The starting design was an antibody Fv modelled against a calcium-binding protein from Pseudomonadota, or possibly one domain of it.

Target: MLNFGANPAGQDLLNIAALGITSATFAANVTITANGADTVVGIGADTIHLVGVNSATVDQTDFILAT

Starting design: VH: EVQLVESGGGLVQPGGSLRLSCAASGFTFSRHDMNWVRQAPGKGLEWVGQIGIKRDGYTTHYAESVKGRFTISRDDSKNSLYLQMNSLKTEDTAVYYCARTLYSEGHEDLYWGQGTTVTVSS VL: DIVMTQTPLSLSVTPGQPASISCKSSQSIKAPNPDRVKNWVLQKPGQSPQRLIYEISKRESGVPDRFSGSGSGTDFTLKISRVEAEDVGVYYCMQTYEQPTFGQGTKLEIK

Predicted complex (target, then binder):
């Protein structure tokens, strides 16, 4: 489980490239859900809790994906 | 406000070449995958190809009907998407749309431009 | 490739009456959240395509609530509860998983 730190504005990326998810398959494989002031990222059965991150600011460009 | 404005369409003979441009504004262009979609006269929509962002190595993908003849590129410093079309055929006649891939709250859609018309005829 | 098949390809509807358009994909999307890439697009006469419904059932901003979407598995449906003159155009279902593909289009006309 990754714990996304205080630098979500494009300097720290969540590296999930090993999972084989591409930009073209991201939306169907990764959920981004608000949890109060935080964001929960769902990938299959796993979750990543992004403390203090507004879910509206999270998209596929915050991840390192397979190519 | 988001805008996608295509240009560079025109009349060209079979076997010829043409370069289309798409000027983007109102969003961070460099963060979005970009697409070309076309529509032949009186026909439905057909995806032509896509180019990814810099972090993905600007990876391109093409419909089989255009592979080897069309090349998609982008210039993030100019907020511009390009389609180089070579070895044009009459069946390439269409309105060509620039389309932005939207990624918002875990869903994916396309945002469409205005279109530019390419006519391939002798 | 995922082939999207729409039915019907043409509708002629009396104003105020309902309309229904079905879309069927040739195969399921092998992913946990396939609905997130299934959309409806409207192309009004003389205009470029515009977004209508995303994620099967969610209306884009400005789309009247007489438009609704539903579906599961390989099938999803667009419904208009009361057709109005402004609804004329060609409706396309679309999926964007891997490579975008479109249905053939359904031309909606007022009779």
């Amino acid at each position: 489980m990754l714990n996304f730190g205080a630098n979500p504005a494009g300097q720290d990326l969540l590296n999930i490239a090993a999972l084989g998810i591409t930009s073209a398959t991201f939306a169907a494989n990764v959920t981004i859900t608000a949890n109060g002031a935080d964001t929960v990222v769902g990938i299959g059965a796993d979750t990543i809790h992004l403390v203090g991150v507004n879910s509206a600011t999270v998209d596929q460009t915050d991840f390192i994906l397979a190519t | 406000e988001v805008q996608l404005v295509e240009s560079g369409g025109g009349l060209v003979q079979p076997g010829g070449s043409l370069r289309l441009s798409c000027a983007a504004s109102g969003f961070t262009f460099s963060r979005h995958d970009m697409n070309w979609v076309r529509q032949a006269p009186g026909k439905g929509l057909e995806w032509v190809g896509q180019i990814g962002i810099k972090r993905d190595g600007y990876t391109t993908h093409y419909a089989e009907s255009v592979k080897g003849r069309f090349t998609i590129s982008r210039d993030d410093s100019k907020n511009s998407l390009y389609l180089q079309m070579n070895s044009l055929k009459t069946e390439d006649t269409a309105v060509y749309y620039c389309a932005r891939t939207l990624y918002s709250e875990g869903h994916e859609d396309l945002y469409w431009g205005q279109g530019t018309t390419v006519t391939v005829s002798s | 490739d995922i082939v999207m098949t729409q039915t019907p390809l043409s509708l002629s509807v009396t104003p105020g009456q309902p309309a229904s358009i079905s879309c069927k994909s040739s195969q399921s999307i092998k992913a946990p959240n396939p609905d997130r890439v299934k959309n409806w697009v409207l192309q009004k006469p003389g205009q470029s395509p515009q977004r209508l419904i995303y994620e099967i059932s969610k209306r884009e901003s400005g789309v009247p609530d007489r438009f609704s979407g539903s579906g599961s598995g390989t099938d999803f449906t667009l419904k208009i509860s009361r057709v109005e003159a402004e609804d004329v155009g060609v409706y396309y279902c679309m999926q964007t998983y891997e490579q975008p593909t479109f249905g053939q289009g359904t031309k909606l006309e007022i009779k």

Binding was never measured, and all structures and outcomes here are computed predictions. Antibody residues carry H: or L: and are numbered sequentially along each chain; residues without a prefix belong to the target.

In the heavy chain, H:Arg31 formed salt bridges with Asp59 and Asp62, H:Asp33 and H:Tyr103 hydrogen-bonded to Ser23, and H:Ile53 and H:Arg55 met Thr61. CDR-L1 and CDR-L3 lay along Ala24 to Thr31, a stretch that includes a short helix. Each variant was compared with the parent sequence, meaning the best design up to that point.

## Variant 1

H:D56Q + H:S104G + H:E105Y was predicted to strengthen binding and became the parent sequence. In CDR-H3, H:Glu105 had only grazed Ile32 and Ala56. Tyrosine lay against Ile32, Thr33, Ser55 and Ala56 and made a backbone hydrogen bond with Val58, suggesting that a ring suited this uncharged patch better than a carboxylate. H:Gln56 and H:Gly104 made only marginal contact, and their share of the gain was not separated.

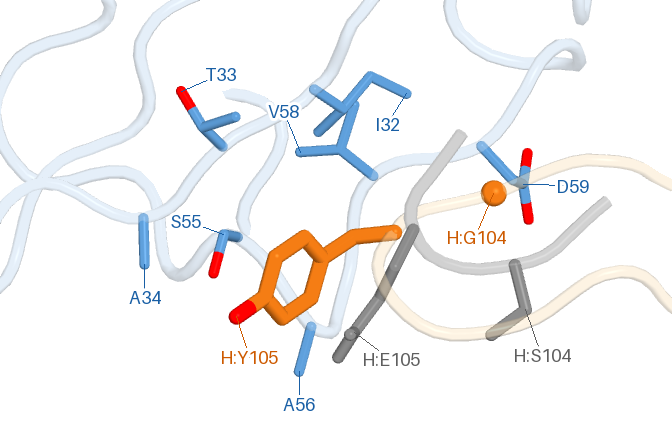
H:E105Y and H:S104G near Ile32, Ala56 and Val58, with old side chains gray, new ones orange and target residues blue. Each close-up shows one of several predicted models, with close polar atoms joined by dashes; a bond that most other predictions lack is treated as absent in the text.

## Variant 2

H:Y103F + L:Y97W + L:E98D scored far below the parent sequence. H:Tyr103 had rested on Phe26 and Ala27, while in CDR-L3, L:Tyr97 had hydrogen-bonded to Asn29 and L:Glu98 had contacted Ala24 and Thr25. The variant could not be placed reliably on the target, so its new contacts were unknown.

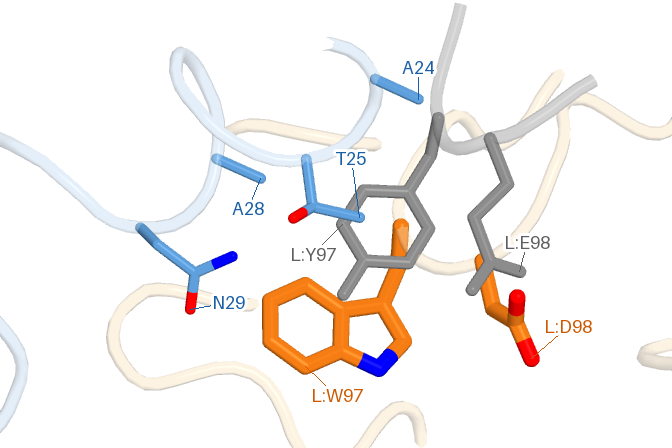
L:Y97W and L:E98D with Ala24, Thr25, Ala28 and Asn29.

## Variant 3

With H:T59S + L:R36I + L:V37L, the modelled interface deteriorated sharply. In CDR-L1, L:Arg36 had leaned on Ala27 with L:Val37 close by, and H:Thr59 had brushed Thr67. The new branched side chains may have fitted poorly beside the helix, but no dependable binding arrangement emerged to show this.

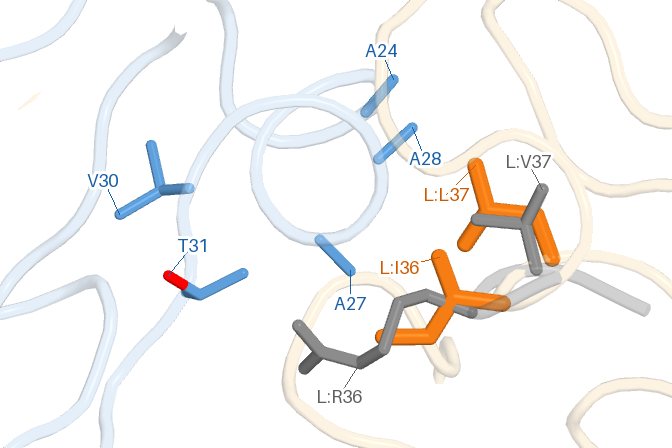
L:R36I and L:V37L near Ala27, Ala28 and Thr31.

## Variant 4

H:R31T was predicted to weaken binding greatly. The CDR-H1 arginine had paired with Asp59 and lain against Thr61, whereas the short, neutral threonine hardly reached Thr61. H:Tyr103 also lost its hydrogen bonds to Gln60, so the salt bridge probably helped seat CDR-H3 on this acidic loop.

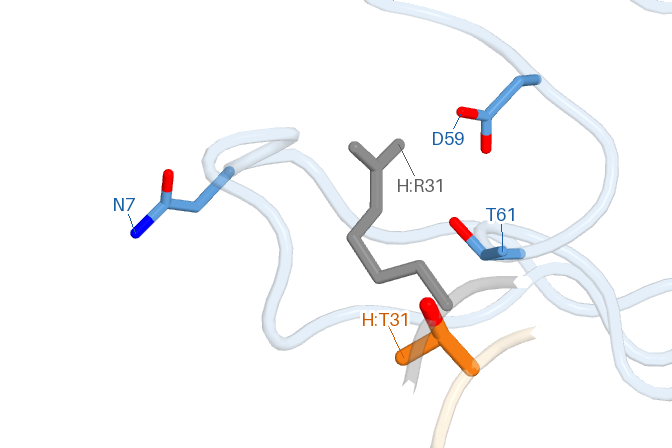
H:R31T with Asn7, Asp59 and Thr61.

## Variant 5

H:Q56F + L:E98L was far inferior by the score. The CDR-H2 phenylalanine settled on Leu65 and Thr67, which glutamine had only skimmed, and L:Leu98 kept the glutamate's contacts. However, H:Leu102 came off Asp59 and H:Tyr103 lost its bonds to Gln60, which may have outweighed the added packing.

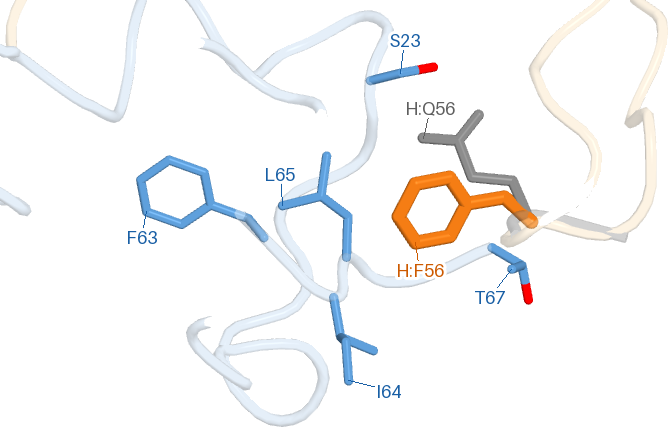
H:Q56F near Phe63, Leu65 and Thr67.

## Variant 6

L:P100W scored above the parent sequence and was carried forward. Neither proline nor tryptophan at this CDR-L3 position touched the target consistently, so the contacts did not explain the gain. An effect on loop shape or on packing between the antibody chains was possible.

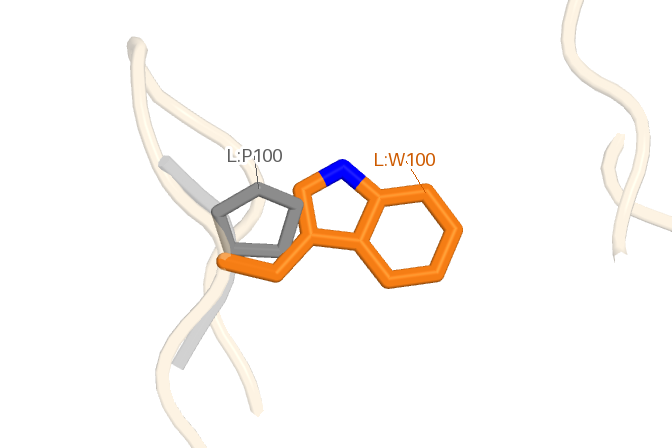
L:P100W, with no target residue close enough to draw.

## Variant 7

H:Y105F + L:P32V + L:Y97W was predicted to be very harmful. H:Phe105 retained the tyrosine's contacts. L:Val32 gained backbone hydrogen bonds to Ala28 and Asn29, while L:Asn33 lost one to Ala28. L:Trp97 lay against Asn29 but lacked tyrosine's hydrogen bond to it, a plausible cost that was not isolated.

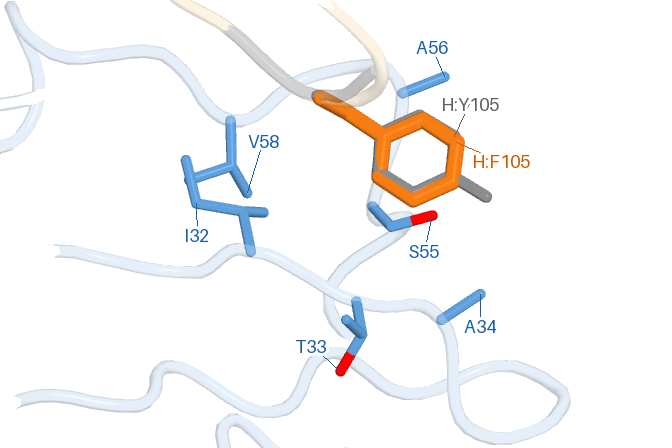
H:Y105F beside Ile32, Thr33, Ala34 and Ala56.

## Variant 8

L:R36K was predicted to be harmless, scoring about level with the parent sequence, and was not adopted. Lysine kept the contact with Ala27 and gave up Thr31. A long, positively charged side chain seemed sufficient here.

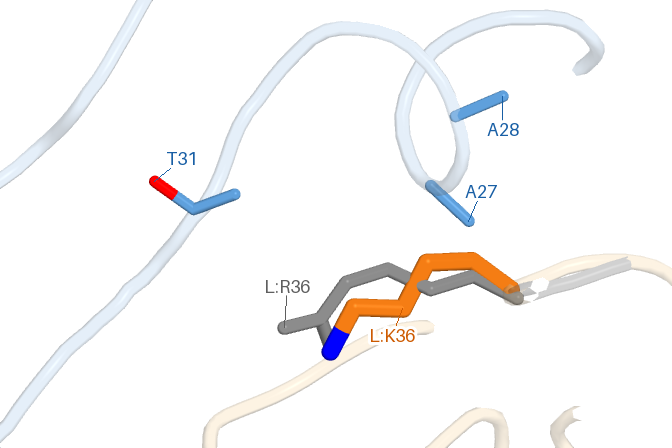
L:R36K with Ala27, Ala28 and Thr31.

## Variant 9

H:L102Y + H:G104S made the modelled interface deteriorate severely. H:Leu102 had covered both Asp59 and Gln60; tyrosine hydrogen-bonded to Asp59 but left Gln60, and H:Tyr103 lost a bond to that residue too. H:Ser104 remained marginal. Extra bulk on either side of H:Tyr103 may have disturbed its backbone fit.

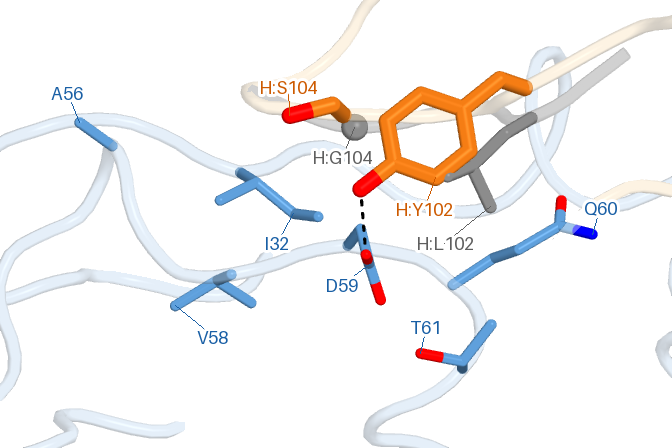
H:L102Y and H:G104S near Val58, Asp59 and Gln60.

## Variant 10

H:Q50W + H:Y105M scored below the parent sequence. In CDR-H2, tryptophan turned a glancing contact with Ala24 into a firmer one. H:Met105 kept most of the tyrosine's contacts but missed Ala34. A flexible chain may have covered that patch less well than a ring, though either change could have been responsible.

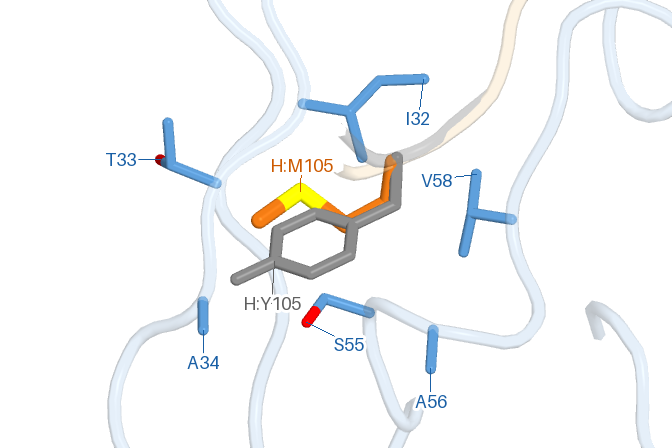
H:Y105M beside Ile32, Ala34, Ser55 and Val58.

## Variant 11

H:I53V + H:G104K + L:Y97W was predicted to weaken binding substantially. H:Val53 lost isoleucine's faint contact with Thr61, and H:Lys104 reached Asp59 without forming a salt bridge. L:Trp97 again lacked the hydrogen bond to Asn29. Its recurrence in poor variants made it suspect, but it had always come with other changes.

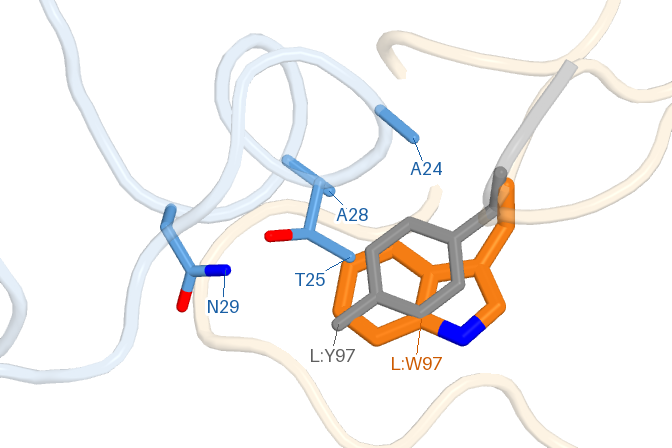
L:Y97W with Ala24, Thr25, Ala28 and Asn29.

## Variant 12

H:Y105E, a return to the starting residue, was inferior by the score. Glutamate still touched Ile32 and Ser55 but lost Thr33, Ala34, Ala56 and the backbone bond with Val58. As a single change, this showed that the tyrosine mattered in its own right, probably by spanning the strand and the neighbouring helix.

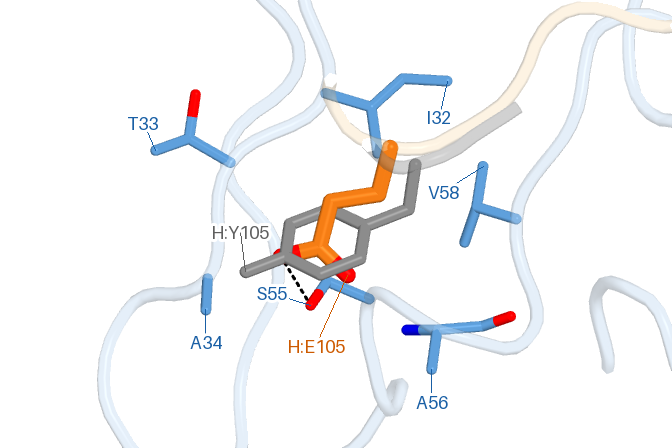
H:Y105E near Ile32, Thr33, Ser55 and Val58.

## Variant 13

With H:T59H + L:P32F, the modelled interface improved, and both changes entered the parent sequence. L:Pro32 had contacted only Asn29. Phenylalanine extended to Ile43 and Gly44 and made backbone hydrogen bonds to Ala28 and Asn29, perhaps helped by the backbone NH that proline lacks, although L:Asn33 lost a bond to Ala28. H:His59 had no stable contact, making the light-chain change the likelier, though unproven, cause.

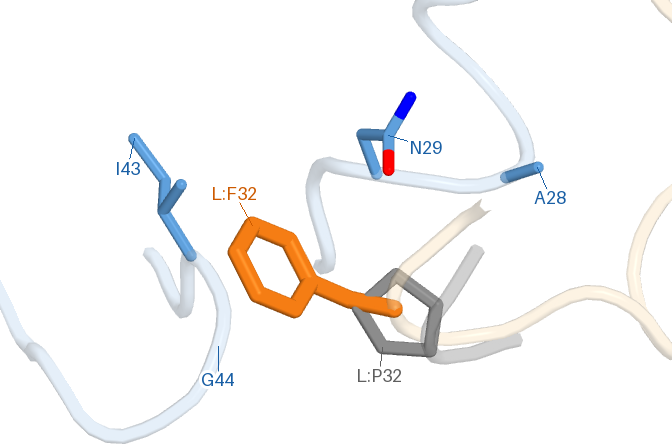
L:P32F with Ala28, Asn29, Ile43 and Gly44.

## Variant 14

H:Y105H + L:Y97L was predicted to be harmful. H:His105 added a hydrogen bond to Ser55 but no longer covered Ala34 or Ala56. L:Leu97 kept Thr25 while losing Ala28 and the bond to Asn29. Both replacements appeared too small to cover what the tyrosines had.

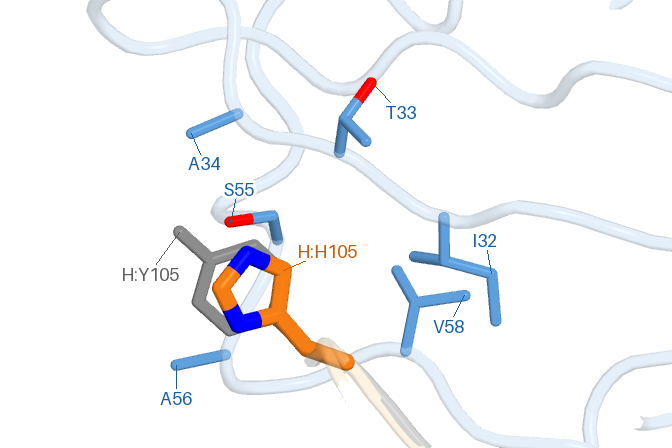
H:Y105H beside Ile32, Ala34, Ser55 and Ala56.

## Variant 15

H:Q56L scored below the parent sequence. Leucine sat against Leu65 and Thr67, where glutamine had made little contact, and hydrogen bonds appeared elsewhere. These gains did not explain the decline, but as with phenylalanine earlier, hydrophobic packing on the target's tail did not yield a better variant.

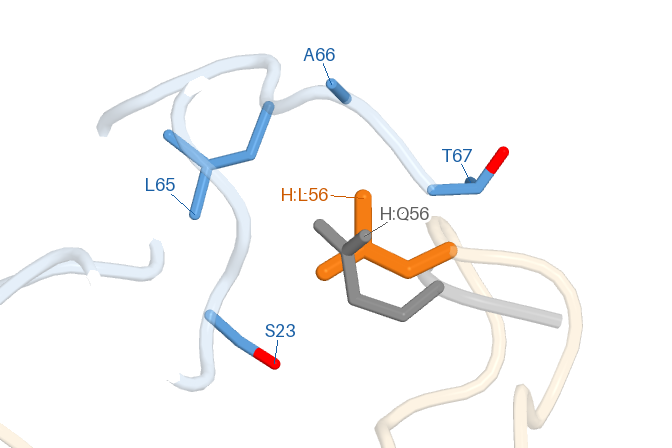
H:Q56L with Ser23, Leu65, Ala66 and Thr67.

## Variant 16

L:A31W was markedly inferior by the score. Alanine had fitted against Ala28, and tryptophan reached Asn29 as well. Meanwhile, L:Phe32 lost its backbone bond with Ala28, H:Asp33 its bond to Ser23, and H:Leu102 its contact with Gln60. The large ring probably shifted the target against both chains.

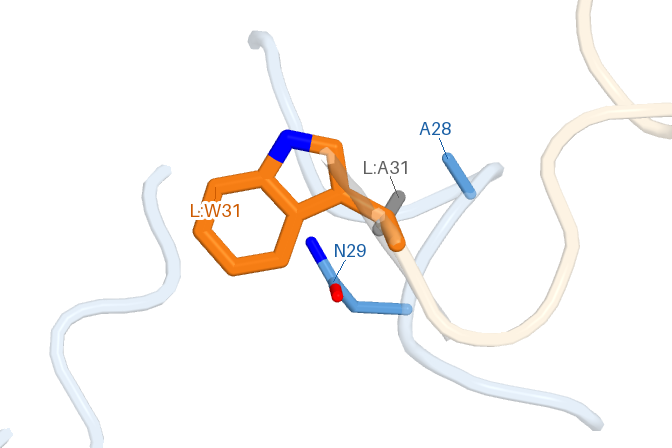
L:A31W beside Ala28 and Asn29.

## Variant 17

H:D33L + H:G104L + L:F32V was predicted to weaken binding greatly. H:Leu33 touched Ser23 but could not replace aspartate's hydrogen bond, and L:Val32 kept the backbone bonds but fell short of Ile43. H:Leu104 pressed on Asp59 while H:Tyr105 came away from Ile32, Thr33 and Ala34, possibly because CDR-H3 needed glycine's small size or flexibility.

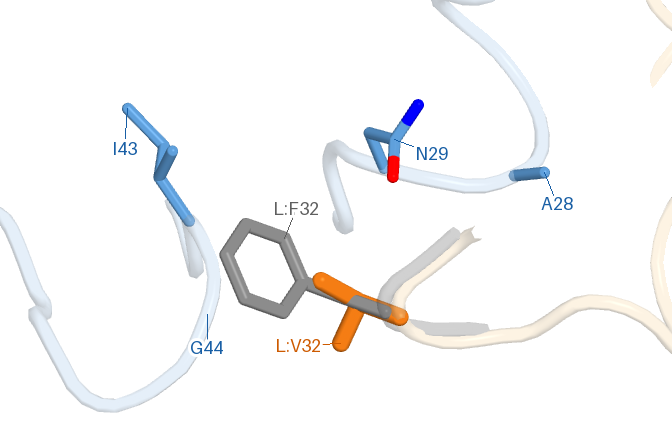
L:F32V with Ala28, Asn29, Ile43 and Gly44.

## The resulting design

The best design was variant 13, which carried H:D56Q + H:T59H + H:S104G + H:E105Y + L:P32F + L:P100W. It scored far above the start, and its interface was predicted with confidence.

Final design: VH: EVQLVESGGGLVQPGGSLRLSCAASGFTFSRHDMNWVRQAPGKGLEWVGQIGIKRQGYHTHYAESVKGRFTISRDDSKNSLYLQMNSLKTEDTAVYYCARTLYGYGHEDLYWGQGTTVTVSS VL: DIVMTQTPLSLSVTPGQPASISCKSSQSIKAFNPDRVKNWVLQKPGQSPQRLIYEISKRESGVPDRFSGSGSGTDFTLKISRVEAEDVGVYYCMQTYEQWTFGQGTKLEIK

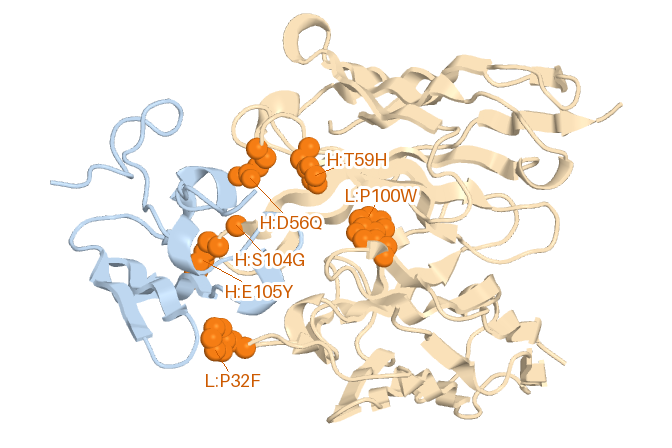
The whole final complex, with the target pale blue, the binder pale orange and side chains that differ from the start as orange spheres.

## What the predictions favored

In the heavy chain, the predictions favored a long, positive side chain at H:Arg31 to pair with Asp59, and a broad aromatic at H:Tyr105 to span Ile32 to Ala34 and Ser55 to Ala56. Single changes supported both. H:Tyr103 held Gln60 through its backbone, flanked by a medium-sized H:Leu102 and a minimal H:Gly104, while H:Asp33 gave Ser23 a polar partner. The evidence for these came from combined changes.

In the light chain, they favored a small residue at L:Ala31 against the helix, and either arginine or lysine at L:36. Combined changes also pointed to a ring at L:Phe32 that reached Ile43, and to L:Tyr97 with its hydrogen bond to Asn29. L:Trp100 was predicted to be helpful without steady target contact.

The changes to avoid were removing the Asp59 salt bridge, adding bulk at L:31 or beside H:Tyr103, placing hydrophobic residues at H:56 and, probably, replacing L:Tyr97. New contacts did not make up for the loss in any variant where the hydrogen bonds to Gln60 gave way.